# Nanobody design against a putative addiction module antidote protein

The target was a putative addiction module antidote protein from Alphaproteobacteria; the sequence used may be one domain of it. Antidotes of this kind neutralize a partner toxin.

Target sequence: MPIKTTKWNLEEHFTTPESQRALLDDALETGDAGHIANAIGIIARARGITEVAEQAGVTRMALYKGLTKDGDPKLSTVLGVLEALGYKLTAKAA

The site was mostly helical. It combined acidic residues (E11, E12, E51, E54), basic ones (R45, R47, R60) and a greasy, partly aromatic patch (W8, M61, Y64), with G48, I49 and T50 near the middle. K7, W8, T15 and G48 lay in loops.

The binder was a nanobody, which reached the site with all three of its variable loops: CDR1, CDR2 and CDR3. Both chains are numbered sequentially from their first residue, not by an antibody scheme.

Starting nanobody: QVQLVESGGGLVQPGGSLRLSCAASGIDFRLGEAGWYRQAPGKQRELVARSAYAGNTKYADSVKGRFTISRDNDKSTVYLQMNSLKPEDTAVYYCNIDIIFIDNGDVTESWGQGTQVTVSS

Computed backbone of the complex, before any changes:
């Protein structure tokens, strides 16, 4: 049976903290802003966009739009969302 | 176009139970975050419960332990099980769903028409 897949139904495949963390780590490894924004958006929608937006100080619609592969959210938004999701950014030496 | 159909409201005695359903129908969409709100006469609309895709839920303090939100993403339906109903729960209940359109990824907030729940002897 064929399964319709779009960029917007990926959260059904990333419902556990472990799969969400793996998604985020993979996106960060690319170094691509769009992939990173998209991954964070998938996790935020899976966990609860309303509370994430509230904690980040933005609207739900701003997150739906900005946390996509075509989005370029402000760093402050990204940091606020990551904190709301229970993540902190760190840097590794190359 | 997506249409929301609410059902399950009605008149019930204190201590009784009702189950509300909100089914979304249409083409090329999926459900984002969904929830239930209520508005009693003379009061502002208030959150009752919300459910994210991965099962994270939030409840108003006044309904915790008595109400349970659930969702069936395969059927595009959101439920509210209301147990131990009190006269204070009397209100119009509205479902609210963030609709994600598959074609272009746009998101729009959609509201049901409302269903009356009346708790009285």
């Amino acid at each position: 049976m064929p399964i319709k897949t779009t960029k917007w139904n990926l959260e059904e495949h990333f419902t556990t903290p472990e799969s969400q963390r793996a998604l985020l780590d993979d996106a960060l490894e690319t170094g691509d802003a769009g992939h990173i924004a998209n991954a964070i958006g998938i996790i935020a929608r899976a966990r609860g966009i309303t509370e994430v937006a509230e904690q980040a100080g933005v609207t739900r619609m701003a997150l739906y739009k900005g946390l996509t592969k075509d989005g370029d959210p402000k760093l402050s938004t990204v940091l606020g969302v990551l904190e709301a999701l229970g993540y902190k950014l760190t840097a590794k030496a190359a | 176009q997506v249409q929301l159909v609410e059902s399950g409201g009605g008149l019930v005695q204190p201590g009784g139970s009702l189950r509300l359903s909100c089914a979304a129908s249409g083409i090329d969409f999926r459900l984002g975050e969904a929830g239930w709100y209520r508005q009693a006469p003379g009061k502002q609309r208030e959150l009752v419960a919300r459910s994210a895709y991965a099962g994270n839920t939030k409840y108003a303090d006044s309904v915790k332990g008595r109400f349970t939100i659930s969702r069936d993403n395969d059927k595009s339906t959101v439920y509210l099980q209301m147990n131990s109903l009190k006269p204070e729960d009397t209100a119009v209940y509205y479902c609210n769903i963030d609709i994600i359109f598959i074609d272009n990824g746009d998101v729009t907030e959609s509201w049901g028409q409302g269903t009356q729940v009346t708790v009285s002897s």

All structures and binding outcomes here were computed; no laboratory measurement supports them. Each design was made from the parent, the best design so far, and compared with it.

## Y53R

The first replacement, Y53R, was in CDR2. The design was predicted to bind more tightly and became the parent. Y53 had touched the target's E11, E12 and T15 and shared a backbone hydrogen bond with A46. R53 formed a salt bridge with E12 instead. A positive charge probably suited this acidic patch better than a neutral ring.

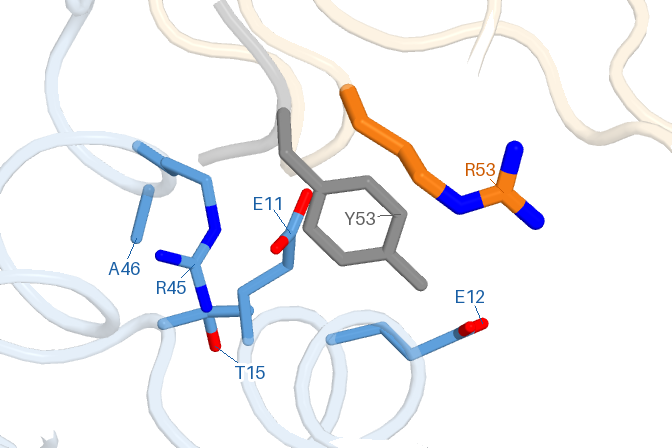
Y53R near target residues E11, E12, T15, R45 and A46, with the old side chain gray, the new one orange and the target blue. Dashes in these pictures mark polar contacts in a single prediction; the description keeps to bonds found in a majority of the models.

## E33R, A52G and E109G

This design combined E33R in CDR1, A52G in CDR2 and E109G in CDR3. It was predicted to bind much more weakly, and the parent was kept. No reliable placement on the target emerged. In the parent, E33 hydrogen-bonded to T50 and to the backbone of I49 and T50, E109 formed a salt bridge with R60, and A52 made only light contact. Reversing one charge and deleting another may both have hurt, but the design could not separate them.

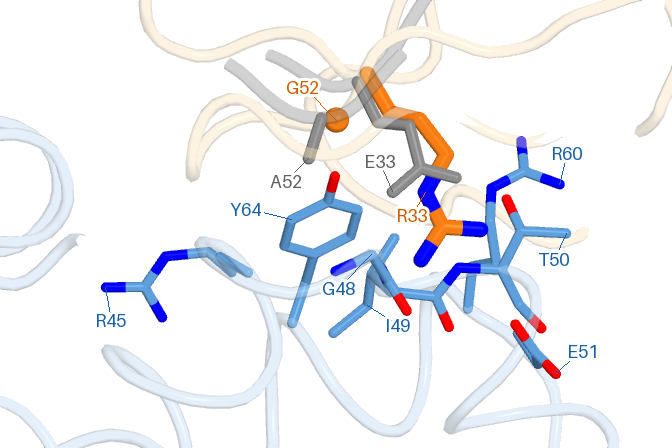
E33R and A52G, laid onto the earlier design's pose, near target residues G48, I49, T50 and R60.

## I100R, G105P and V107A

All three replacements fell in CDR3: I100R, G105P and V107A. The design was predicted to bind much more weakly, so the parent did not change. I100 had rested against the target's W8, G105 had grazed the same residue, and V107 had covered M61 and Y64. Again the model gave no dependable pose. Less greasy surface at 100 and 107 is a plausible cause, though not an isolated one.

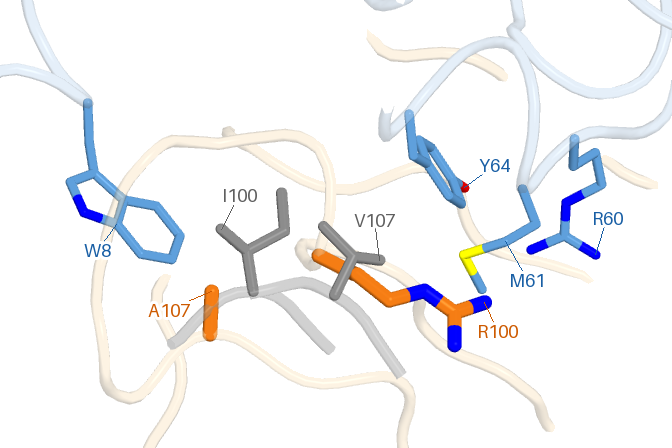
I100R and V107A near target residues W8, R60, M61 and Y64.

## D98A

A single CDR3 replacement, D98A, came next. Predicted binding was much weaker, and D98 stayed in the parent. D98 had paired with the target's R60 through a salt bridge and with Y64 through a hydrogen bond. Alanine could offer neither, which probably explains why the predicted complex was lost.

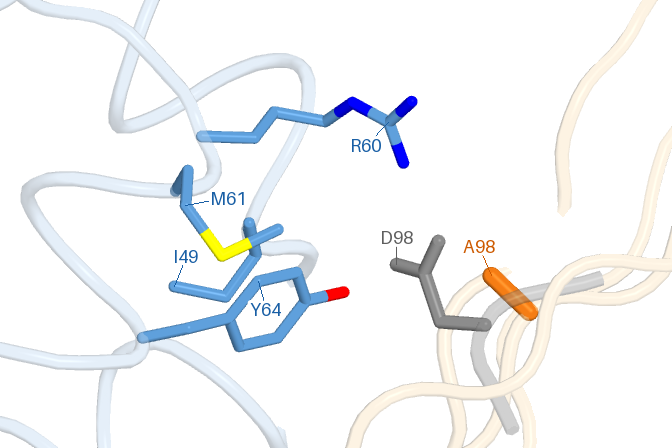
D98A near target residues I49, R60, M61 and Y64.

## N56F, K58R and V107I

Two CDR2 replacements, N56F and K58R, were joined by V107I in CDR3. The design was predicted to bind much more weakly, and the parent stood. N56 had hydrogen-bonded to the backbone of the target's R47, a bond that phenylalanine's side chain could not replace. K58 had only skimmed E51 and E54, while V107 had lain on M61 and Y64. With no trustworthy pose, the blame could not be divided.

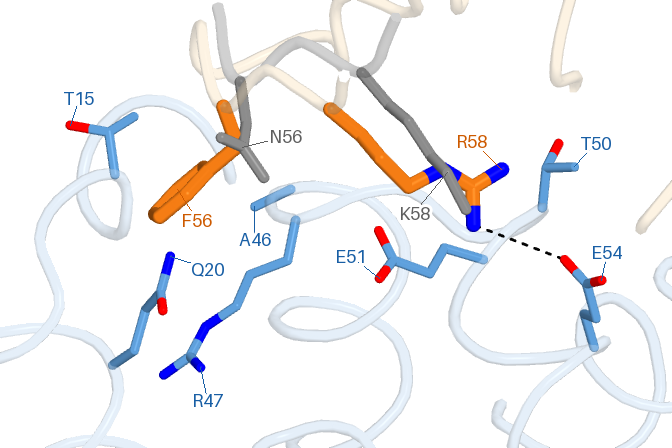
N56F and K58R near target residues A46, R47, E51 and E54.

## D103M

D103M replaced an acidic CDR3 residue with a greasy one. The design was predicted to bind about as tightly as the parent, which was retained. Neither side chain held a lasting contact with the target, which fits the small effect. R30 lost its hydrogen bond to the backbone of W8, with no clear cost.

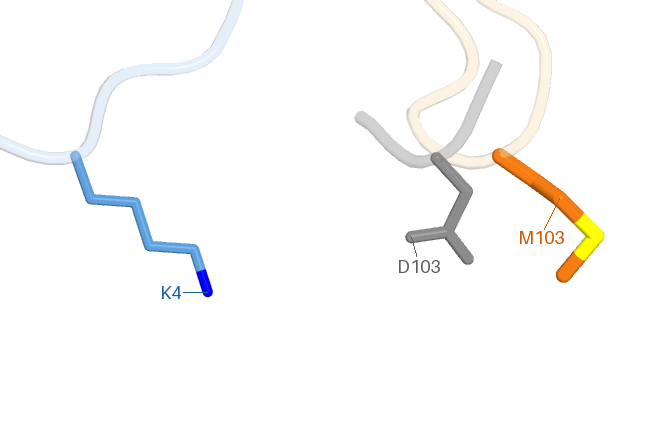
D103M near target residue K4.

## R53F, N56G and V107D

This design changed CDR2 twice, with R53F and N56G, and CDR3 once, with V107D. It was predicted to bind much more weakly and was not carried forward. The parent's R53 salt bridge with E12, its N56 hydrogen bond to the backbone of R47 and its V107 contacts with M61 and Y64 were all put at risk together. A charge placed against that greasy patch was probably unwelcome, but no single replacement could be held responsible.

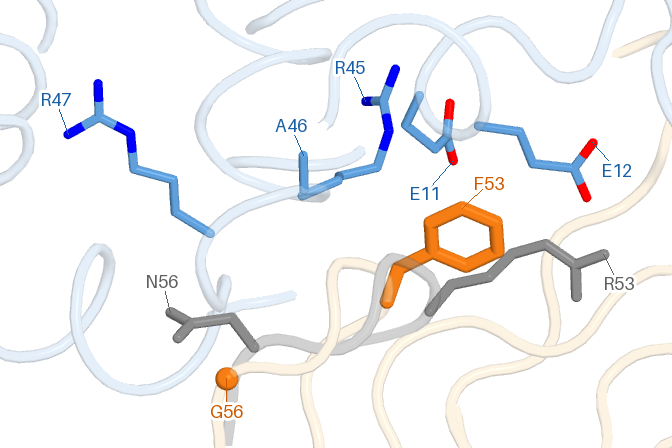
R53F and N56G near target residues E11, E12, R45, A46 and R47.

## E33Q

E33Q changed one CDR1 side chain, keeping its size but removing its charge. Much weaker binding was predicted, and E33 remained in the parent. E33 had lain against the target's G48 and I49, with hydrogen bonds to T50 and to the backbone of I49 and T50. Glutamine is polar too, so the loss of a credible pose suggests that the negative charge mattered.

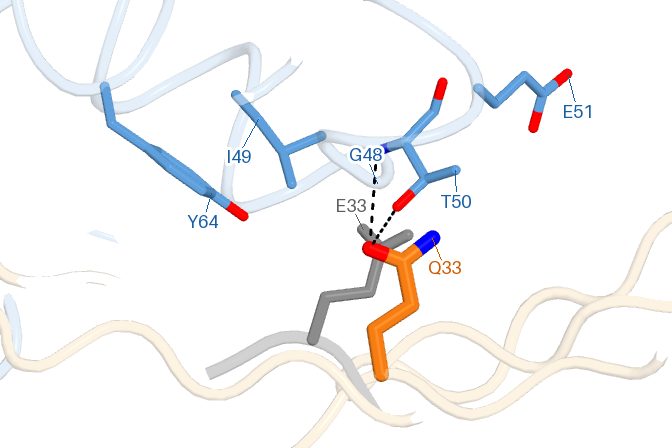
E33Q near target residues G48, I49, T50, E51 and Y64.

## D103Y

D103Y put an aromatic ring at the same CDR3 position as D103M. The design was predicted to bind roughly as well as the parent, which stayed in place. Y103 found no stable partner on the target, just as D103 had none. The R30 bond to the backbone of W8 and the A54 contact with A46 disappeared, without an evident penalty.

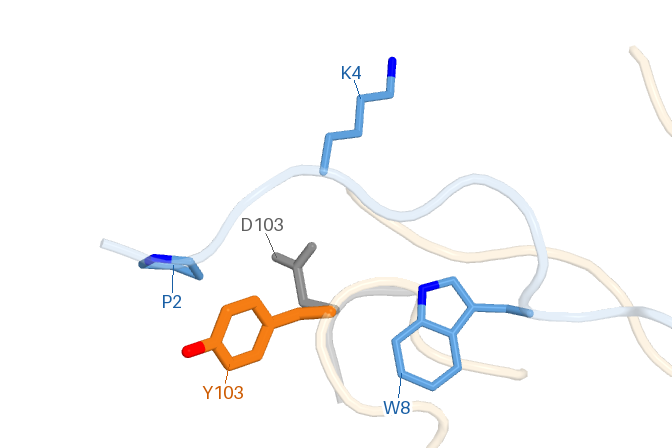
D103Y near target residues P2, K4 and W8.

## D98E

D98E kept the negative charge in CDR3 but lengthened the side chain. The design was predicted to bind much more weakly, leaving the parent unchanged. D98 had served both R60 and Y64 on the target. Because glutamate carries the same charge, the failure to find a convincing pose suggests that length mattered here as well.

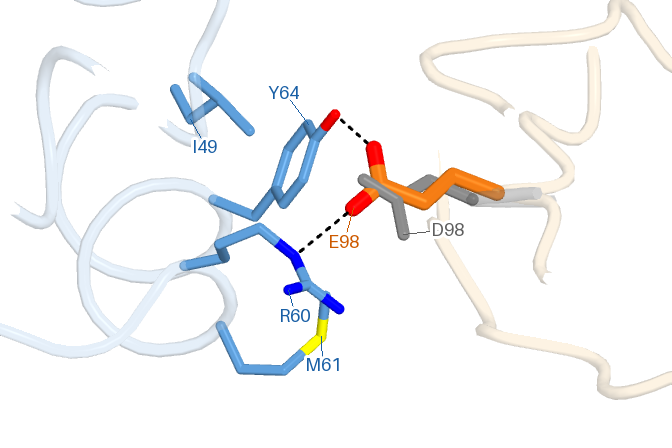
D98E near target residues I49, R60, M61 and Y64.

## R53K

R53K exchanged one positive CDR2 side chain for another. It was predicted to bind more weakly, so R53 was kept. K53 still formed a salt bridge with the target's E12 and also lay against it. The listed contacts therefore do not explain the result.

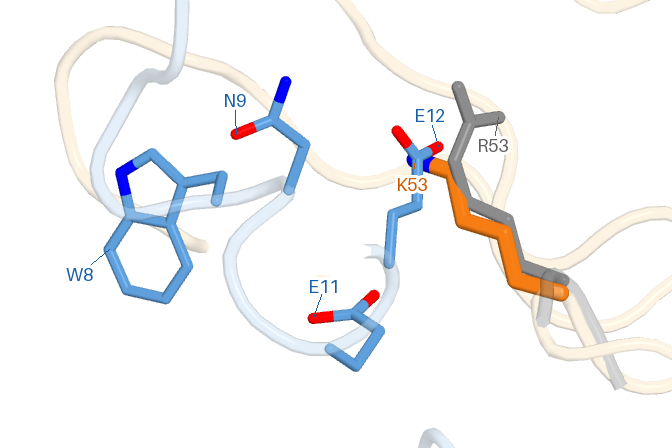
R53K near target residues W8, N9, E11 and E12.

## R30Y, R53E and G105T

This design joined R30Y in CDR1, R53E in CDR2 and G105T in CDR3. Its predicted binding was about the same, and the parent was not replaced. The whole pose shifted. Y30 hydrogen-bonded to the target's R45, while E53 touched R45 but sat near the like-charged E11. The R30 and R53 salt bridges with E12 were gone, as was I100's contact with W8. E33 gained a backbone hydrogen bond to Y64. Gains and losses may have balanced, but the contacts do not settle it.

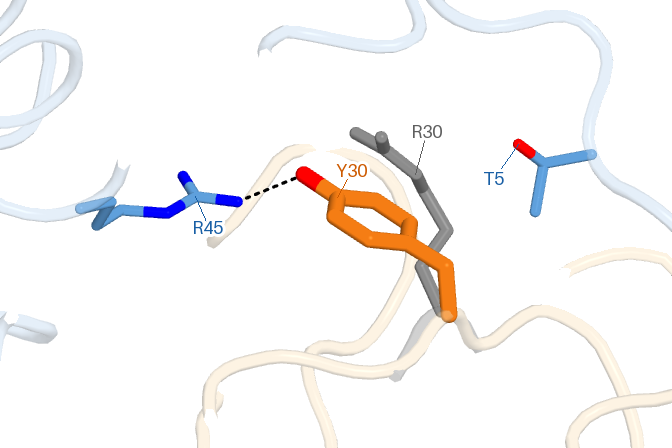
R30Y near target residues T5 and R45, with the old binder laid onto the new pose.

## R50Q, R53Q and D103P

R50Q and R53Q, both in CDR2, were combined with D103P in CDR3. The design was predicted to bind more weakly, and the parent held. Q50 kept only a faint contact with the target's T50, where R50 had hydrogen-bonded. Q53 touched E11 and R45 but lost the salt bridge with E12. Position 103 remained without a steady contact. Losing positive charge beside acidic residues probably hurt, although the replacements were not tested apart.

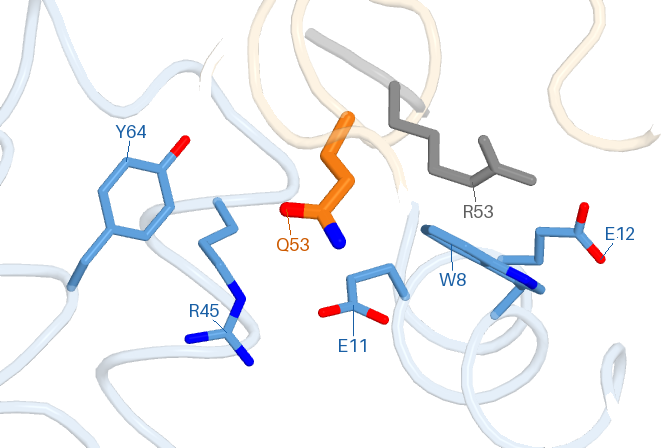
R53Q near target residues W8, E11, E12, R45 and Y64.

## I100Y, F101D and D106G

Three CDR3 replacements were made together: I100Y, F101D and D106G. The design was predicted to bind much more tightly and became the new parent. I100 had touched only W8; Y100 reached the target's W8, E11 and Y64 and hydrogen-bonded to E11. D101 and G106 brushed W8, and K58 gained contact with E51, while R30 lost its bond to the backbone of W8. A side chain both aromatic and polar plausibly suited this mixed surface, but the gain belongs to the set.

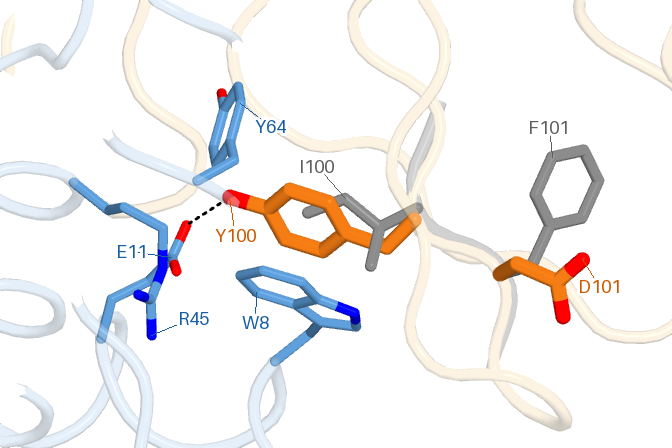
I100Y and F101D near target residues W8, E11, R45 and Y64.

## A52L, D98S and I102L

A52L in CDR2 was combined with D98S and I102L in CDR3. The design was predicted to bind much more weakly, and the parent was kept. A52 had made slight contact with R45, A46 and G48, and I102 had no lasting one. D98 still held R60 and Y64. Serine's lack of charge was a likely problem, given the single replacements at 98, but the other two changes were not cleared.

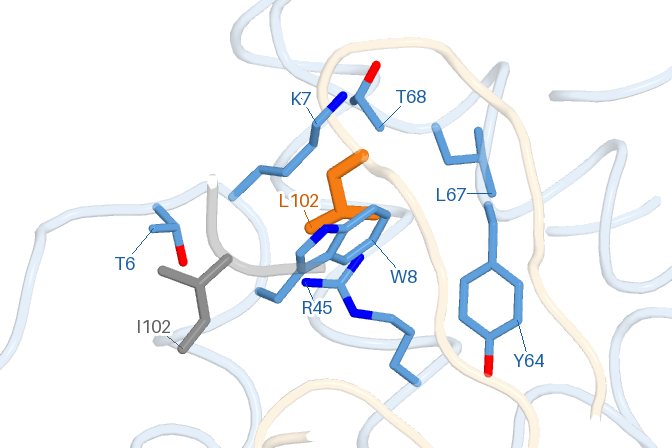
I102L, laid onto the earlier design's pose, near target residues T6, K7, W8 and Y64.

## Y100R, D101Y and G105Y

This CDR3 design carried Y100R, D101Y and G105Y. It was predicted to bind more weakly, so the parent stayed. R100 gained a salt bridge with the target's E11 but lost contact with Y64 and sat near the like-charged R45. Y101 still only brushed W8. Y105 covered K7 and W8 but gave up the backbone hydrogen bond that G105 had made to W8. The new charge pair evidently did not compensate, though the cause was shared.

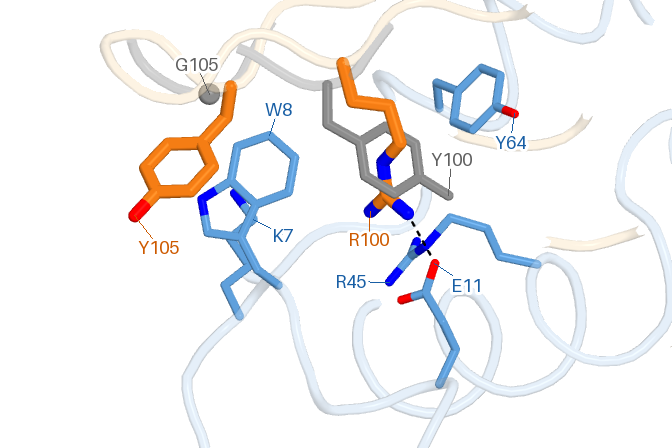
Y100R and G105Y near target residues K7, W8, E11, R45 and Y64.

## V107T

V107T exchanged a greasy CDR3 side chain for a polar one of similar size. Much weaker binding was predicted, and V107 was retained. V107 had touched the target's W8, M61 and Y64; T107 kept only Y64. The pose also shifted, moving R53's salt bridge from E12 to E11. Added polarity on a greasy patch was the likely fault.

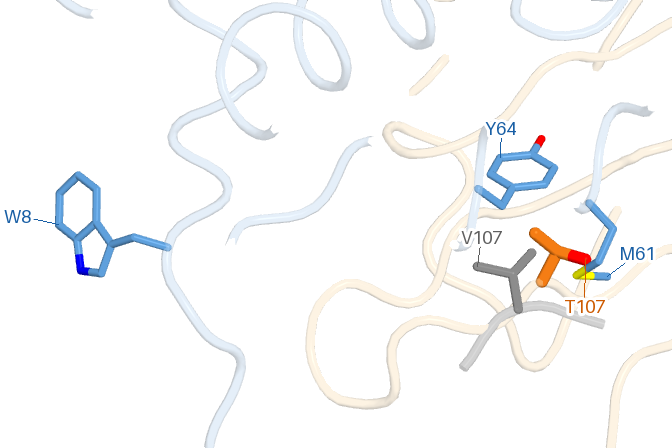
V107T near target residues W8, M61 and Y64.

## G105Y

G105Y was tested alone in CDR3. The design was predicted to bind more weakly, and the parent was unchanged. The backbone hydrogen bond from G105 to the target's W8 vanished, Y105 found no stable contact, and Y100 lost its touch on E11. The larger side chain probably disturbed the loop.

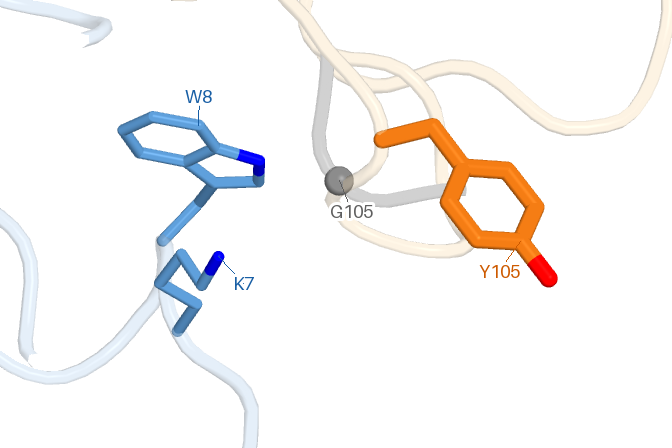
G105Y near target residues K7 and W8.

## The best design

The overall best was the design that added I100Y, F101D and D106G to Y53R. It was predicted to bind much more tightly than the starting nanobody, with moderate confidence in its modelled interface.

Final nanobody: QVQLVESGGGLVQPGGSLRLSCAASGIDFRLGEAGWYRQAPGKQRELVARSARAGNTKYADSVKGRFTISRDNDKSTVYLQMNSLKPEDTAVYYCNIDIYDIDNGGVTESWGQGTQVTVSS

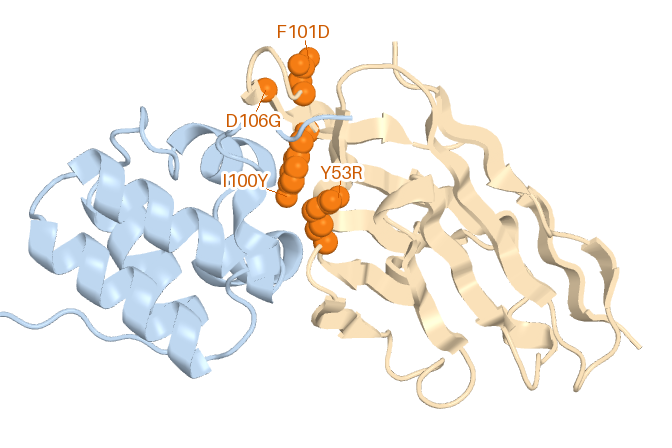
The whole final complex, with the target pale blue, the binder pale orange and the side chains that differ from the start as orange spheres.

## What this target wants from a binder

The predictions favored three fixed points most clearly. Position 33 wanted glutamate beside G48, I49 and T50; even glutamine failed. Position 98 wanted aspartate for R60 and Y64; alanine and the longer glutamate both failed alone. Position 107 wanted valine against W8, M61 and Y64; threonine failed alone, and alanine, isoleucine and aspartate appeared only in failed combinations.

Arginine was favored at 53, near E11 and E12, over tyrosine and lysine. Glutamate there was tolerated only in a combination that shifted the pose. At 100, tyrosine looked best for W8, E11 and Y64, but its benefit was never separated from F101D and D106G. Glycine was favored over tyrosine at 105.

N56 and E109 also made plausible anchors, to the backbone of R47 and to R60, but were tested only in combinations. Position 103 seemed free to vary between aspartate, methionine and tyrosine. The predictions advise against removing the charge at 33 or 98, putting polar groups at 107, or crowding 105.